Shaping an antibody Fv against ribosomal protein uL29

The starting design was an antibody Fv modelled against a largely helical face of bacterial uL29, a protein of the large ribosomal subunit. Its light chain (LC) lay across an exposed hydrophobic patch, while its heavy chain (HC) set a cluster of acidic side chains beside the target's basic ones.

The target sequence: MNADELRSLEVVDLEAKVKALEEDLFKVRFQHATAQLSDTSKIGKAKRLLARARTLLAERKAAAAS

The starting design: VH: EVKLQESGPGLVAPSQSLSITCTVSGFSLTDYDVNWVRQPPGKGLEWLGMIDDDGDAYYNSALKSRLSISKDNSKSQVFLKMNSLQTDDTARYYCARFLVLDENKLTTYWGQGTSVTVSS VL: DIELTQSPASLAVSLGQRATISCRASKSLTGFSSKFMFWYQQKPGQPPKLLIYLVSNRASGVPDRFWGSGSGTDFTLNIHPVEEEDAATYYCQHLGIDYTTFGAGTKLEIK

Numbering runs sequentially along each chain and follows no antibody scheme. Binder residues are marked HC or LC, and unmarked residues belong to the target. All structures and binding effects described here were computed, and none was measured.

At the outset, LC Phe32, LC Ser33, LC Phe36 and LC Ile97 gathered around the target's Phe26. The two LC phenylalanines also met Phe30, a helical turn away, as did HC Leu99. HC aspartates formed salt bridges with Arg29 and Lys47, and LC Asp98 paired with Arg54. Each new design was made from the best one so far, called the parent, and compared with it.

The first design carried LC Phe36Tyr, adding a hydroxyl to a ring that rested against Phe26 and Phe30. The prediction suggested poorer binding to the target, and the starting design stayed the parent. The variant could not be placed reliably, so its contacts were unknown. One possibility is that a polar group was hard to accommodate among these nonpolar rings.

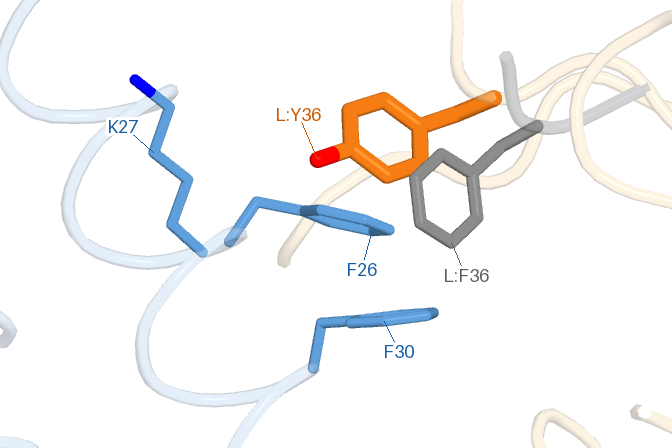
LC Phe36Tyr, with the old side chain in gray, the new one in orange, and target Phe26, Lys27 and Phe30 in blue. Here and below, any dashes link polar atoms that lie close in one sampled model; the description keeps to bonds found in a majority of the models.

The next design combined HC Asp52Lys, HC Asp53Glu, LC Phe36Leu and LC Gly96Asp. HC Asp52 had paired with Arg29 and Lys47, HC Asp53 had hydrogen-bonded to His32, LC Phe36 had met Phe26 and Phe30, and LC Gly96 had grazed Phe26. Predicted affinity diminished versus the parent, and the set was dropped. Again, no dependable binding geometry emerged. A lysine facing two positive residues could have been repelled, though no single mutation could be blamed.

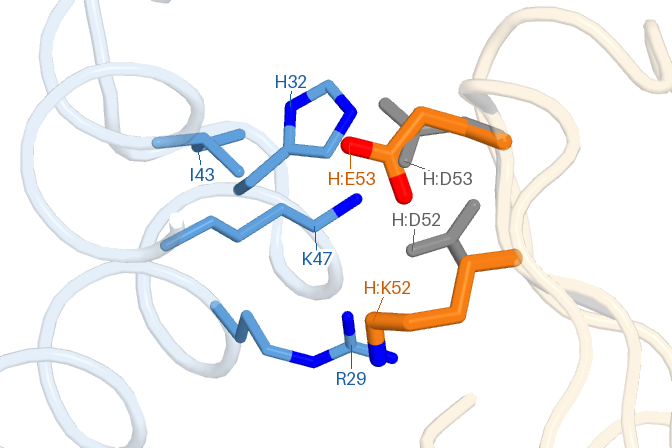
HC Asp53Glu and HC Asp52Lys near target Arg29, His32, Ile43 and Lys47, with the variant laid onto the earlier design's pose.

LC Ser33Asp put a negative charge on a small residue that lay against Phe26. This form was predicted to perform worse than the parent and was not kept. Its position on the target was uncertain, leaving only a chemical guess: a carboxylate is costly to strip of water beside an aromatic ring, and nearby Glu23 may have repelled it.

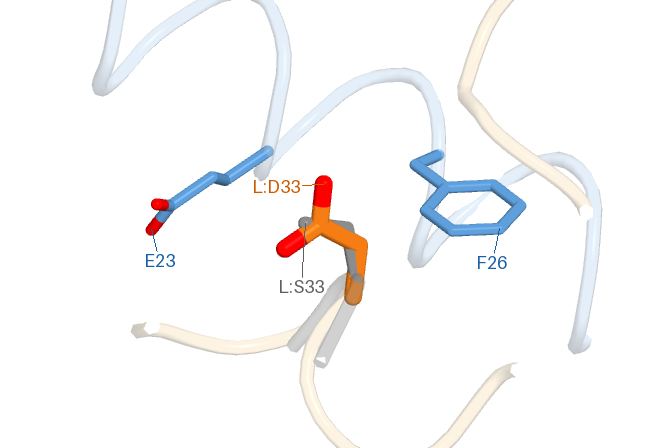
LC Ser33Asp beside target Glu23 and Phe26.

LC Ile97Leu moved the branch point of a side chain that touched Leu25 and Phe26. With this mutation, the target was expected to be held more tightly, and the design became the parent. The leucine kept both contacts and also reached Glu22, while LC Leu95 settled against Phe26. Since the two isomers have the same size and similar hydrophobicity, the gain probably came from shape, with branching farther from the backbone suiting this stretch of helix.

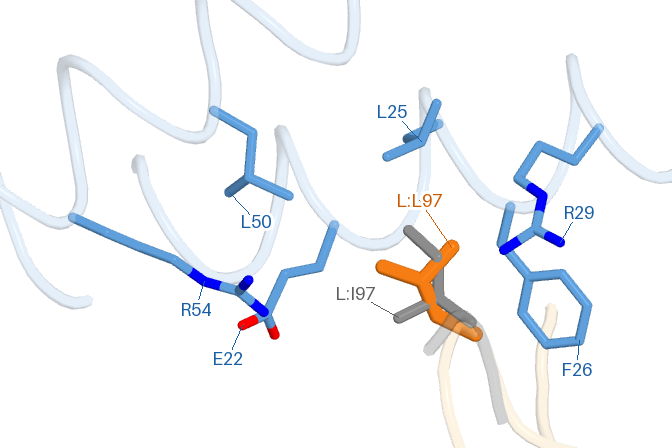
LC Ile97Leu among target Glu22, Leu25, Phe26, Arg29, Leu50 and Arg54.

LC Phe32Leu replaced a ring that spanned Phe26, Lys27 and Phe30, on a residue that also made a backbone hydrogen bond to Glu23. Modelling pointed to poorer binding, so the phenylalanine stayed. Leucine preserved the hydrogen bond and the packing with Phe26 and Lys27, but fell short of Phe30, and LC Leu95 lost its contact with Phe26. Hydrophobicity apparently could not substitute for the reach of the ring.

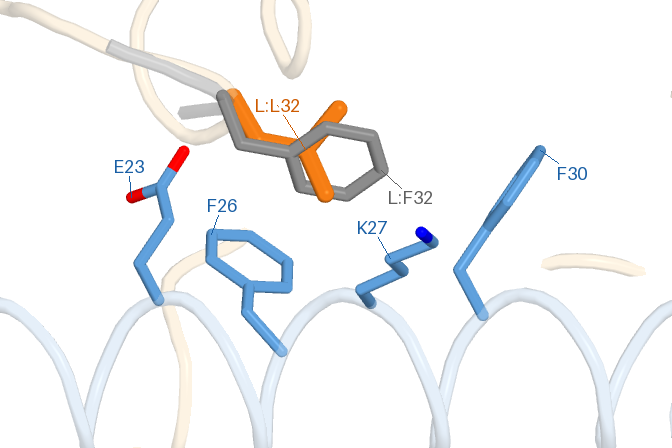
LC Phe32Leu with target Glu23, Phe26, Lys27 and Phe30.

LC Asp98Leu exchanged the acidic partner of Arg54 for a nonpolar side chain of similar size. Computed affinity fell below the parent's, and the mutation was discarded. Leucine only brushed Arg54, and LC Leu95 again came away from Phe26. The missing salt bridge was the likeliest cause, as leucine offers nothing to balance an arginine's charge.

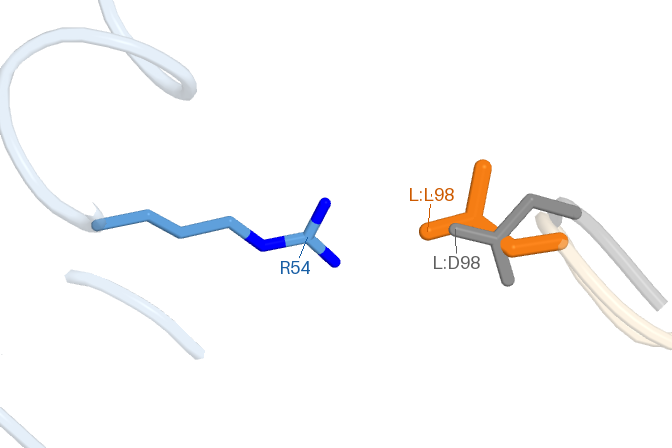
LC Asp98Leu next to target Arg54.

LC Phe32Thr put a small polar residue in place of the ring lying across Phe26, Lys27 and Phe30. Against the target, the threonine form was predicted to do worse than the parent, which stood. It added a hydrogen bond to Glu23 on top of the backbone one, and HC Leu99 picked up Ala33. However, it missed Phe30, and LC Leu95 slipped off Phe26. The extra polar bond seemingly did not repay the lost aromatic packing.

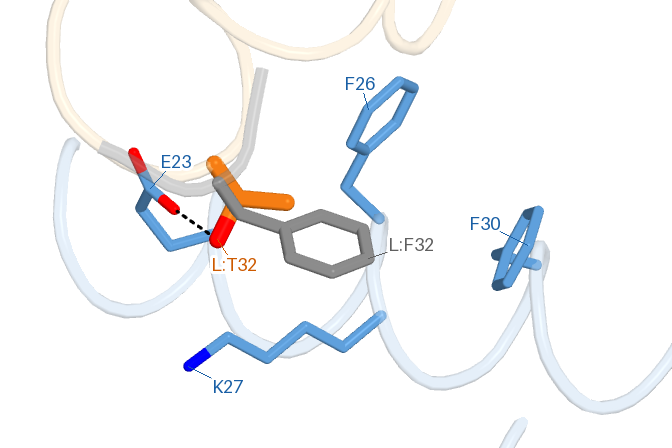
LC Phe32Thr with target Glu23, Phe26, Lys27 and Phe30.

HC Asp52Trp placed a large aromatic side chain where the parent had a salt bridge to Lys47. With tryptophan there, the target was predicted to be held far more tightly, and this became the new parent. The indole lay against Leu25, Arg29 and Lys47. Elsewhere, HC Leu106 met Phe30 and LC Ser33 gained hydrogen bonding to Glu23, although HC Asp31 and HC Asp53 lost their bonds to His32. Arginine and lysine carry long hydrocarbon stems beneath their charged tips. Covering those stems was probably worth more than another charge in a region already rich in aspartates.

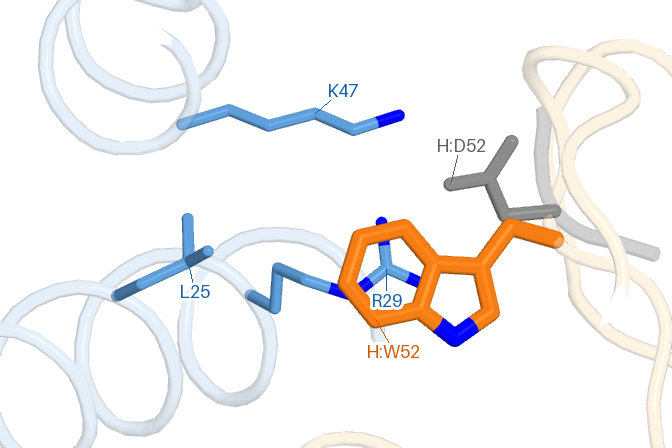
HC Asp52Trp with target Leu25, Arg29 and Lys47.

LC Leu95Ile rearranged another side chain that leaned on Phe26. The calculation suggested essentially unchanged binding, and the parent was retained. Isoleucine made only glancing contact with Phe26, which implied that close packing from this position contributed little.

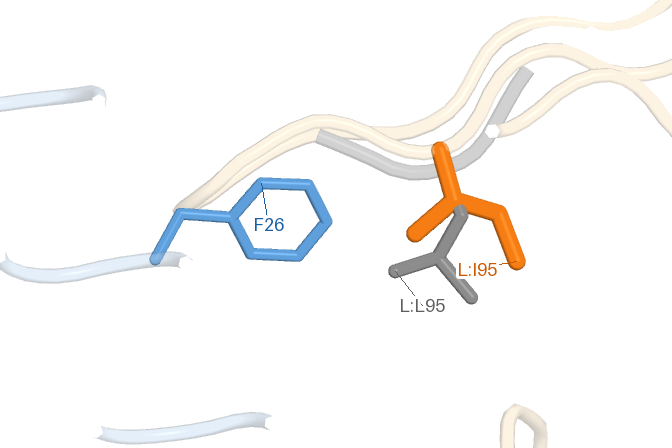
LC Leu95Ile beside target Phe26.

HC Tyr58Ala, LC Thr30Ser, LC Phe36Leu and LC Asp98Lys came together in the following design. HC Tyr58 had lightly touched Lys47, and LC Thr30 had skimmed Lys19 and Glu23. LC Phe36 had sat against Phe26 and Phe30, and LC Asp98 had paired with Arg54. Predicted affinity dropped far below the parent's, and none of the mutations was kept. The binder shifted on the target, with LC Lys98 pairing with Glu22 instead. LC Leu36 still met both rings, but HC Ala58 and LC Ser30 had no lasting contacts. HC Asp33 lost Arg29, and HC Trp52 moved from Leu25 and Lys47 to Phe26, while other HC aspartates formed new salt bridges. The charge reversal may have driven the shift, but it was not tested alone.

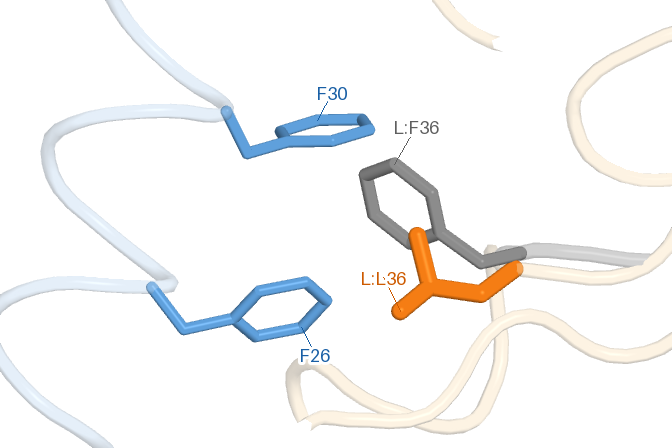
LC Phe36Leu with target Phe26 and Phe30, the old binder laid onto the new pose.

LC Leu97Met offered a longer, unbranched side chain where leucine touched Glu22, Leu25 and Phe26. In the model, this form performed worse than the parent, so leucine remained. Methionine kept those partners and extended to Leu50, and HC Asp53 regained His32, but HC Leu106 lost Phe30. The contacts did not clearly explain the result, although holding a more flexible chain still may have carried a cost.

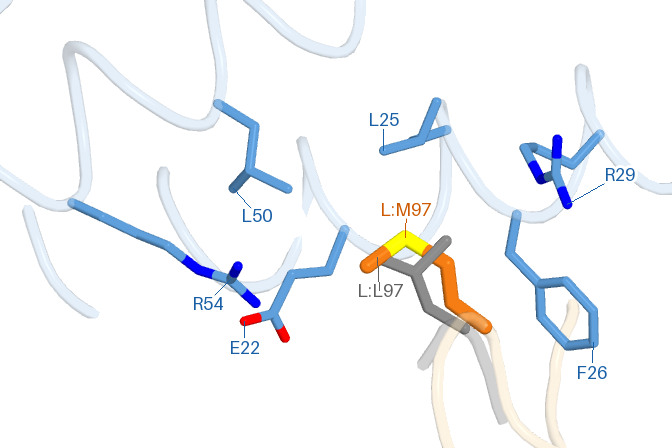
LC Leu97Met among target Glu22, Leu25, Phe26, Arg29, Leu50 and Arg54.

HC Asp33Arg reversed the charge of a residue that formed a salt bridge with Arg29. Had it been adopted, the predicted hold on the target would have been far weaker, and the parent stayed. The new arginine merely grazed Phe26. Arg29 paired with HC Asp54 and HC Asp56 instead, HC Leu99 met Phe26, and HC Trp52 lost Leu25 and Lys47. Repulsion probably displaced Arg29 and disturbed the packing around the tryptophan.

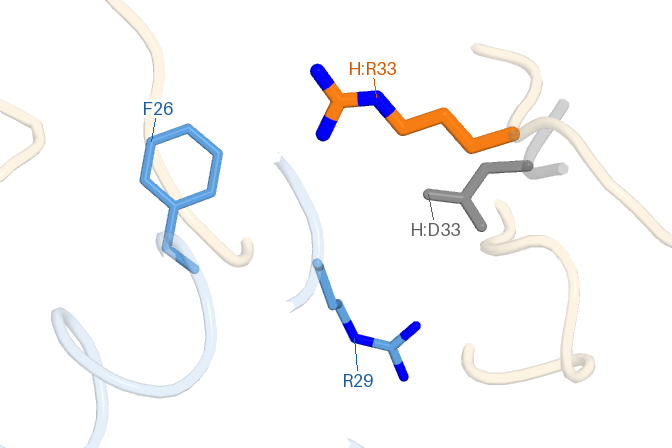
HC Asp33Arg near target Phe26 and Arg29.

Another design combined LC Gly31Ile, LC Phe36Ile, LC Gly96Trp and LC Asp98Asn. The two glycines had been in faint contact with Glu23 and Phe26 respectively, LC Phe36 had met Phe26 and Phe30, and LC Asp98 had paired with Arg54. The prediction indicated much poorer binding, and the set was rejected. LC Trp96 lay against Glu23 and Phe26, and hydrogen bonds to His32 and Glu23 appeared elsewhere, but LC Ile31 and LC Asn98 found no stable partner. Neither LC Ile36 nor LC Phe32 reached Phe30, and the latter also lost its bond to Glu23. Reduced cover of Phe30 and the broken Arg54 bridge were plausible causes, though their shares could not be separated.

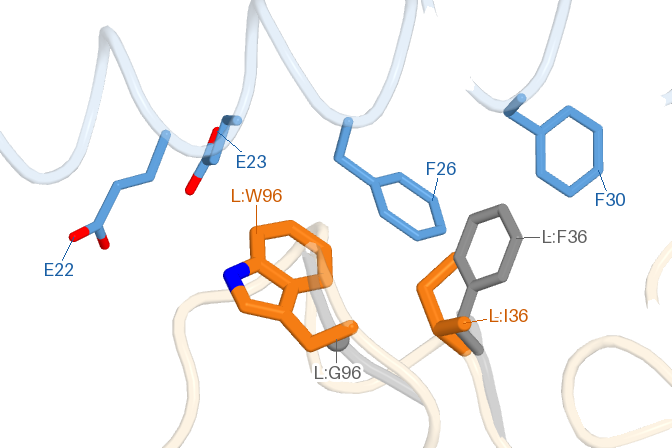
LC Phe36Ile and LC Gly96Trp with target Glu22, Glu23, Phe26 and Phe30.

LC Leu97Ile restored the starting residue at the position touching Glu22, Leu25 and Phe26, this time with HC Trp52 present. Modelled affinity diminished sharply versus the parent, and leucine was kept. Isoleucine held on to Leu25 and Phe26 but traded Glu22 for Arg29, and LC Leu95 lost Phe26. This mirrored the earlier swap and strengthened the inference that the site was sensitive to where the side chain branched.

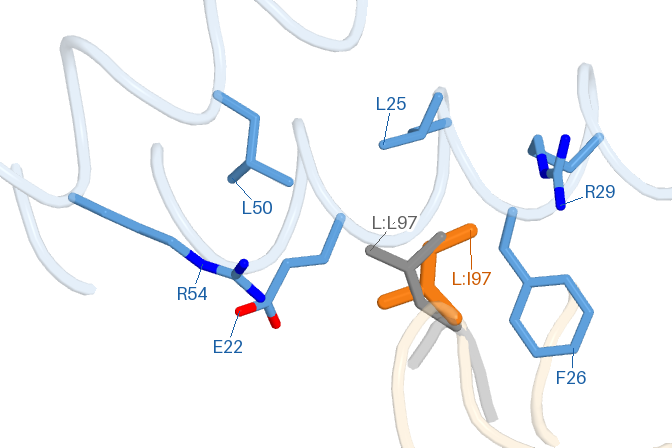
LC Leu97Ile among target Glu22, Leu25, Phe26, Arg29, Leu50 and Arg54.

HC Asp56Gln substituted a neutral amide for one of the acids paired with Lys47. The glutamine form was expected to fare worse than the parent and was set aside. It made no persistent contact with the target. HC Asp53 formed a bridge to Lys47, but that apparently did not make up for the one removed.

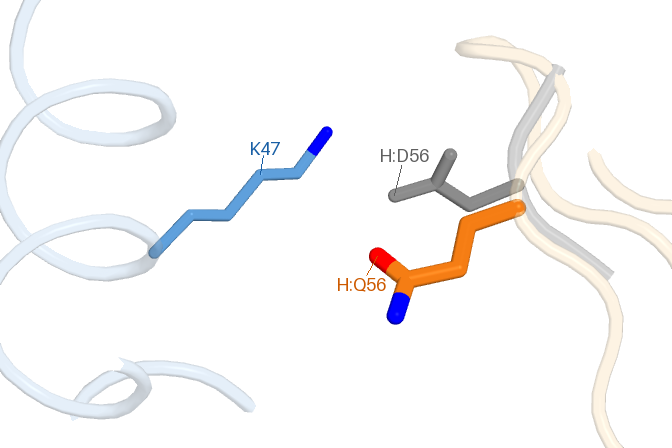
HC Asp56Gln next to target Lys47.

LC Phe32Glu introduced an acid where the ring covered Phe26, Lys27 and Phe30. With this mutation, the target was predicted to be held more weakly, and the parent was unchanged. Glutamate kept the backbone bond to Glu23 and touched Glu23 and Phe26, but it lost Phe30 and Lys27, forming no salt bridge with the lysine. LC Ser33 also gave up a hydrogen bond to Glu23. Like leucine and threonine, glutamate probably suffered from failing to span both target rings.

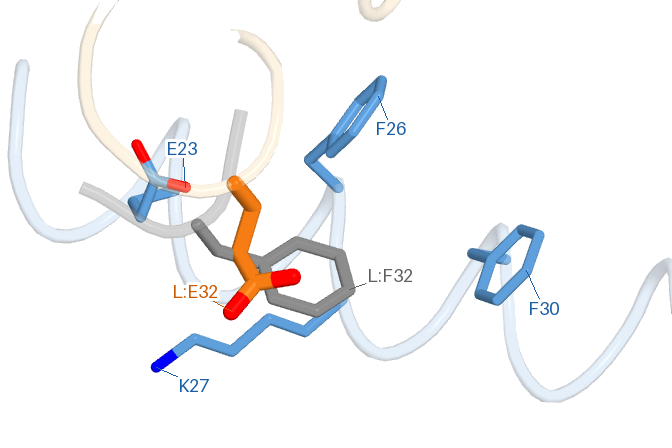
LC Phe32Glu with target Glu23, Phe26, Lys27 and Phe30.

LC Asp98Pro replaced the partner of Arg54 with an uncharged residue that constrains the backbone. Modelling suggested far poorer binding, and the mutation was dropped. Proline left Arg54 and only skimmed Arg29. Although the HC gained contacts with His32, Ala33 and Gln36, HC Asp33 lost its bridge to Arg29 and HC Trp52 came off Leu25 and Lys47. Beyond removing the charge, proline may have reshaped the loop, which would explain a larger predicted penalty than leucine had incurred here.

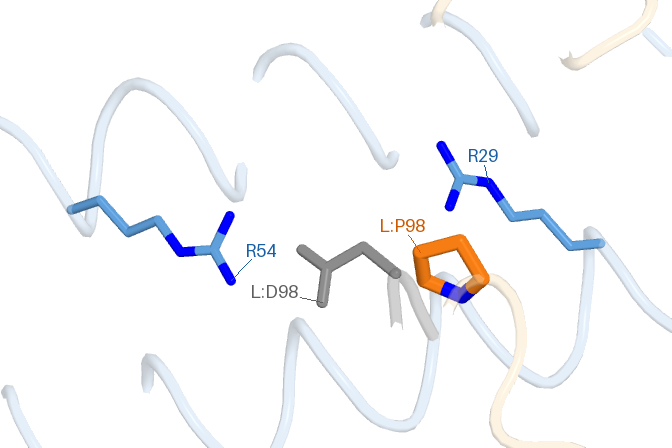
LC Asp98Pro near target Arg29 and Arg54.

HC Tyr32Arg, HC Asp53Phe, LC Leu95Ile and LC Asp98Glu were then made together. In the parent, HC Tyr32 rested on Ala33, HC Asp53 paired with Arg29, LC Leu95 touched Phe26, and LC Asp98 bridged to Arg54. Predicted affinity improved over the parent, and all four were carried forward. HC Arg32 hydrogen-bonded to the backbone of His32, HC Phe53 lay against His32 and Ile43, LC Ile95 brushed Phe26 and Arg29, and LC Glu98 preserved the Arg54 bridge. Arg29 gained packing from HC Met50 and a backbone hydrogen bond from LC Gly96, and HC Asp31 recovered its bond to His32. In exchange, HC Trp52 lost Leu25 and LC Ser33 stopped bonding to Glu23. The new aromatic packing may have helped, but only LC Leu95Ile had been tried alone, with no clear effect, so the credit belonged to the set.

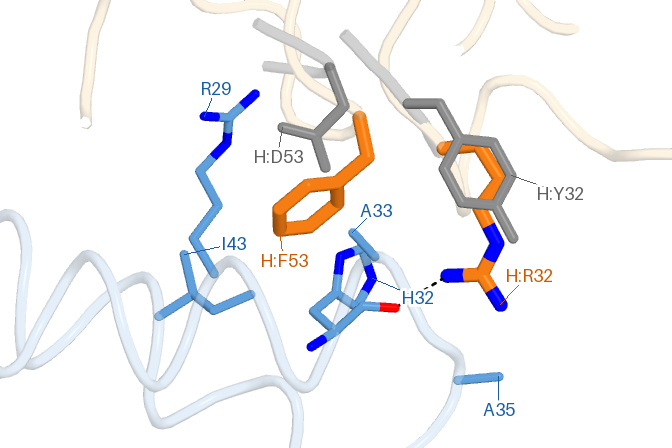
HC Asp53Phe and HC Tyr32Arg with target Arg29, His32, Ala33, Ala35 and Ile43.

That design was the best overall, with a confidently modelled interface and far better predicted binding than the start. It carried HC Tyr32Arg, HC Asp52Trp, HC Asp53Phe, LC Leu95Ile, LC Ile97Leu and LC Asp98Glu.

The final design: VH: EVKLQESGPGLVAPSQSLSITCTVSGFSLTDRDVNWVRQPPGKGLEWLGMIWFDGDAYYNSALKSRLSISKDNSKSQVFLKMNSLQTDDTARYYCARFLVLDENKLTTYWGQGTSVTVSS VL: DIELTQSPASLAVSLGQRATISCRASKSLTGFSSKFMFWYQQKPGQPPKLLIYLVSNRASGVPDRFWGSGSGTDFTLNIHPVEEEDAATYYCQHIGLEYTTFGAGTKLEIK

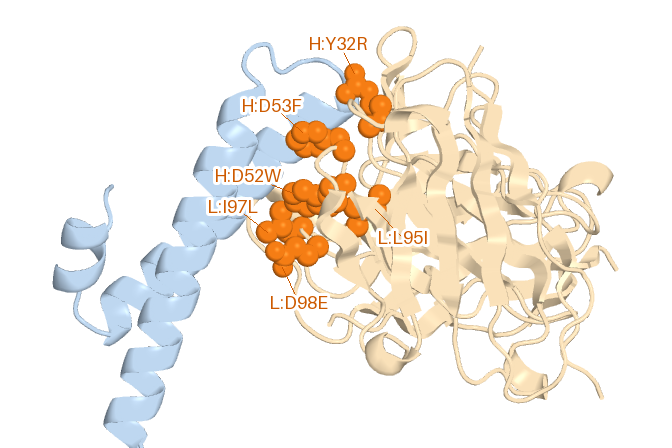
The whole final complex, with the target in pale blue, the binder in pale orange, and side chains that differ from the start as orange spheres.

Taken together, the predictions favored a binder that covered the target's Phe26 and Phe30 with well-fitted nonpolar side chains. That meant phenylalanine at LC 32 and LC 36, each reaching both rings, and leucine rather than isoleucine or methionine at LC 97. LC 95 accepted either leucine or isoleucine. Smaller or charged replacements at LC 32, a hydroxyl on the LC 36 ring and an aspartate at LC 33 were all disfavored.

Around the target's basic residues, the predictions favored a mixture of rings and acids. Tryptophan at HC 52, lying along Arg29 and Lys47, gave the largest predicted gain from a single mutation, and phenylalanine at HC 53 and arginine at HC 32 belonged to the best combination. The acids worth keeping were HC Asp33 for Arg29, HC Asp56 for Lys47 alongside the untested HC Asp54, and aspartate or glutamate at LC 98 for Arg54. The changes to avoid were a positive charge at HC 33, loss of the acid at HC 56 or LC 98, and especially proline at the latter position.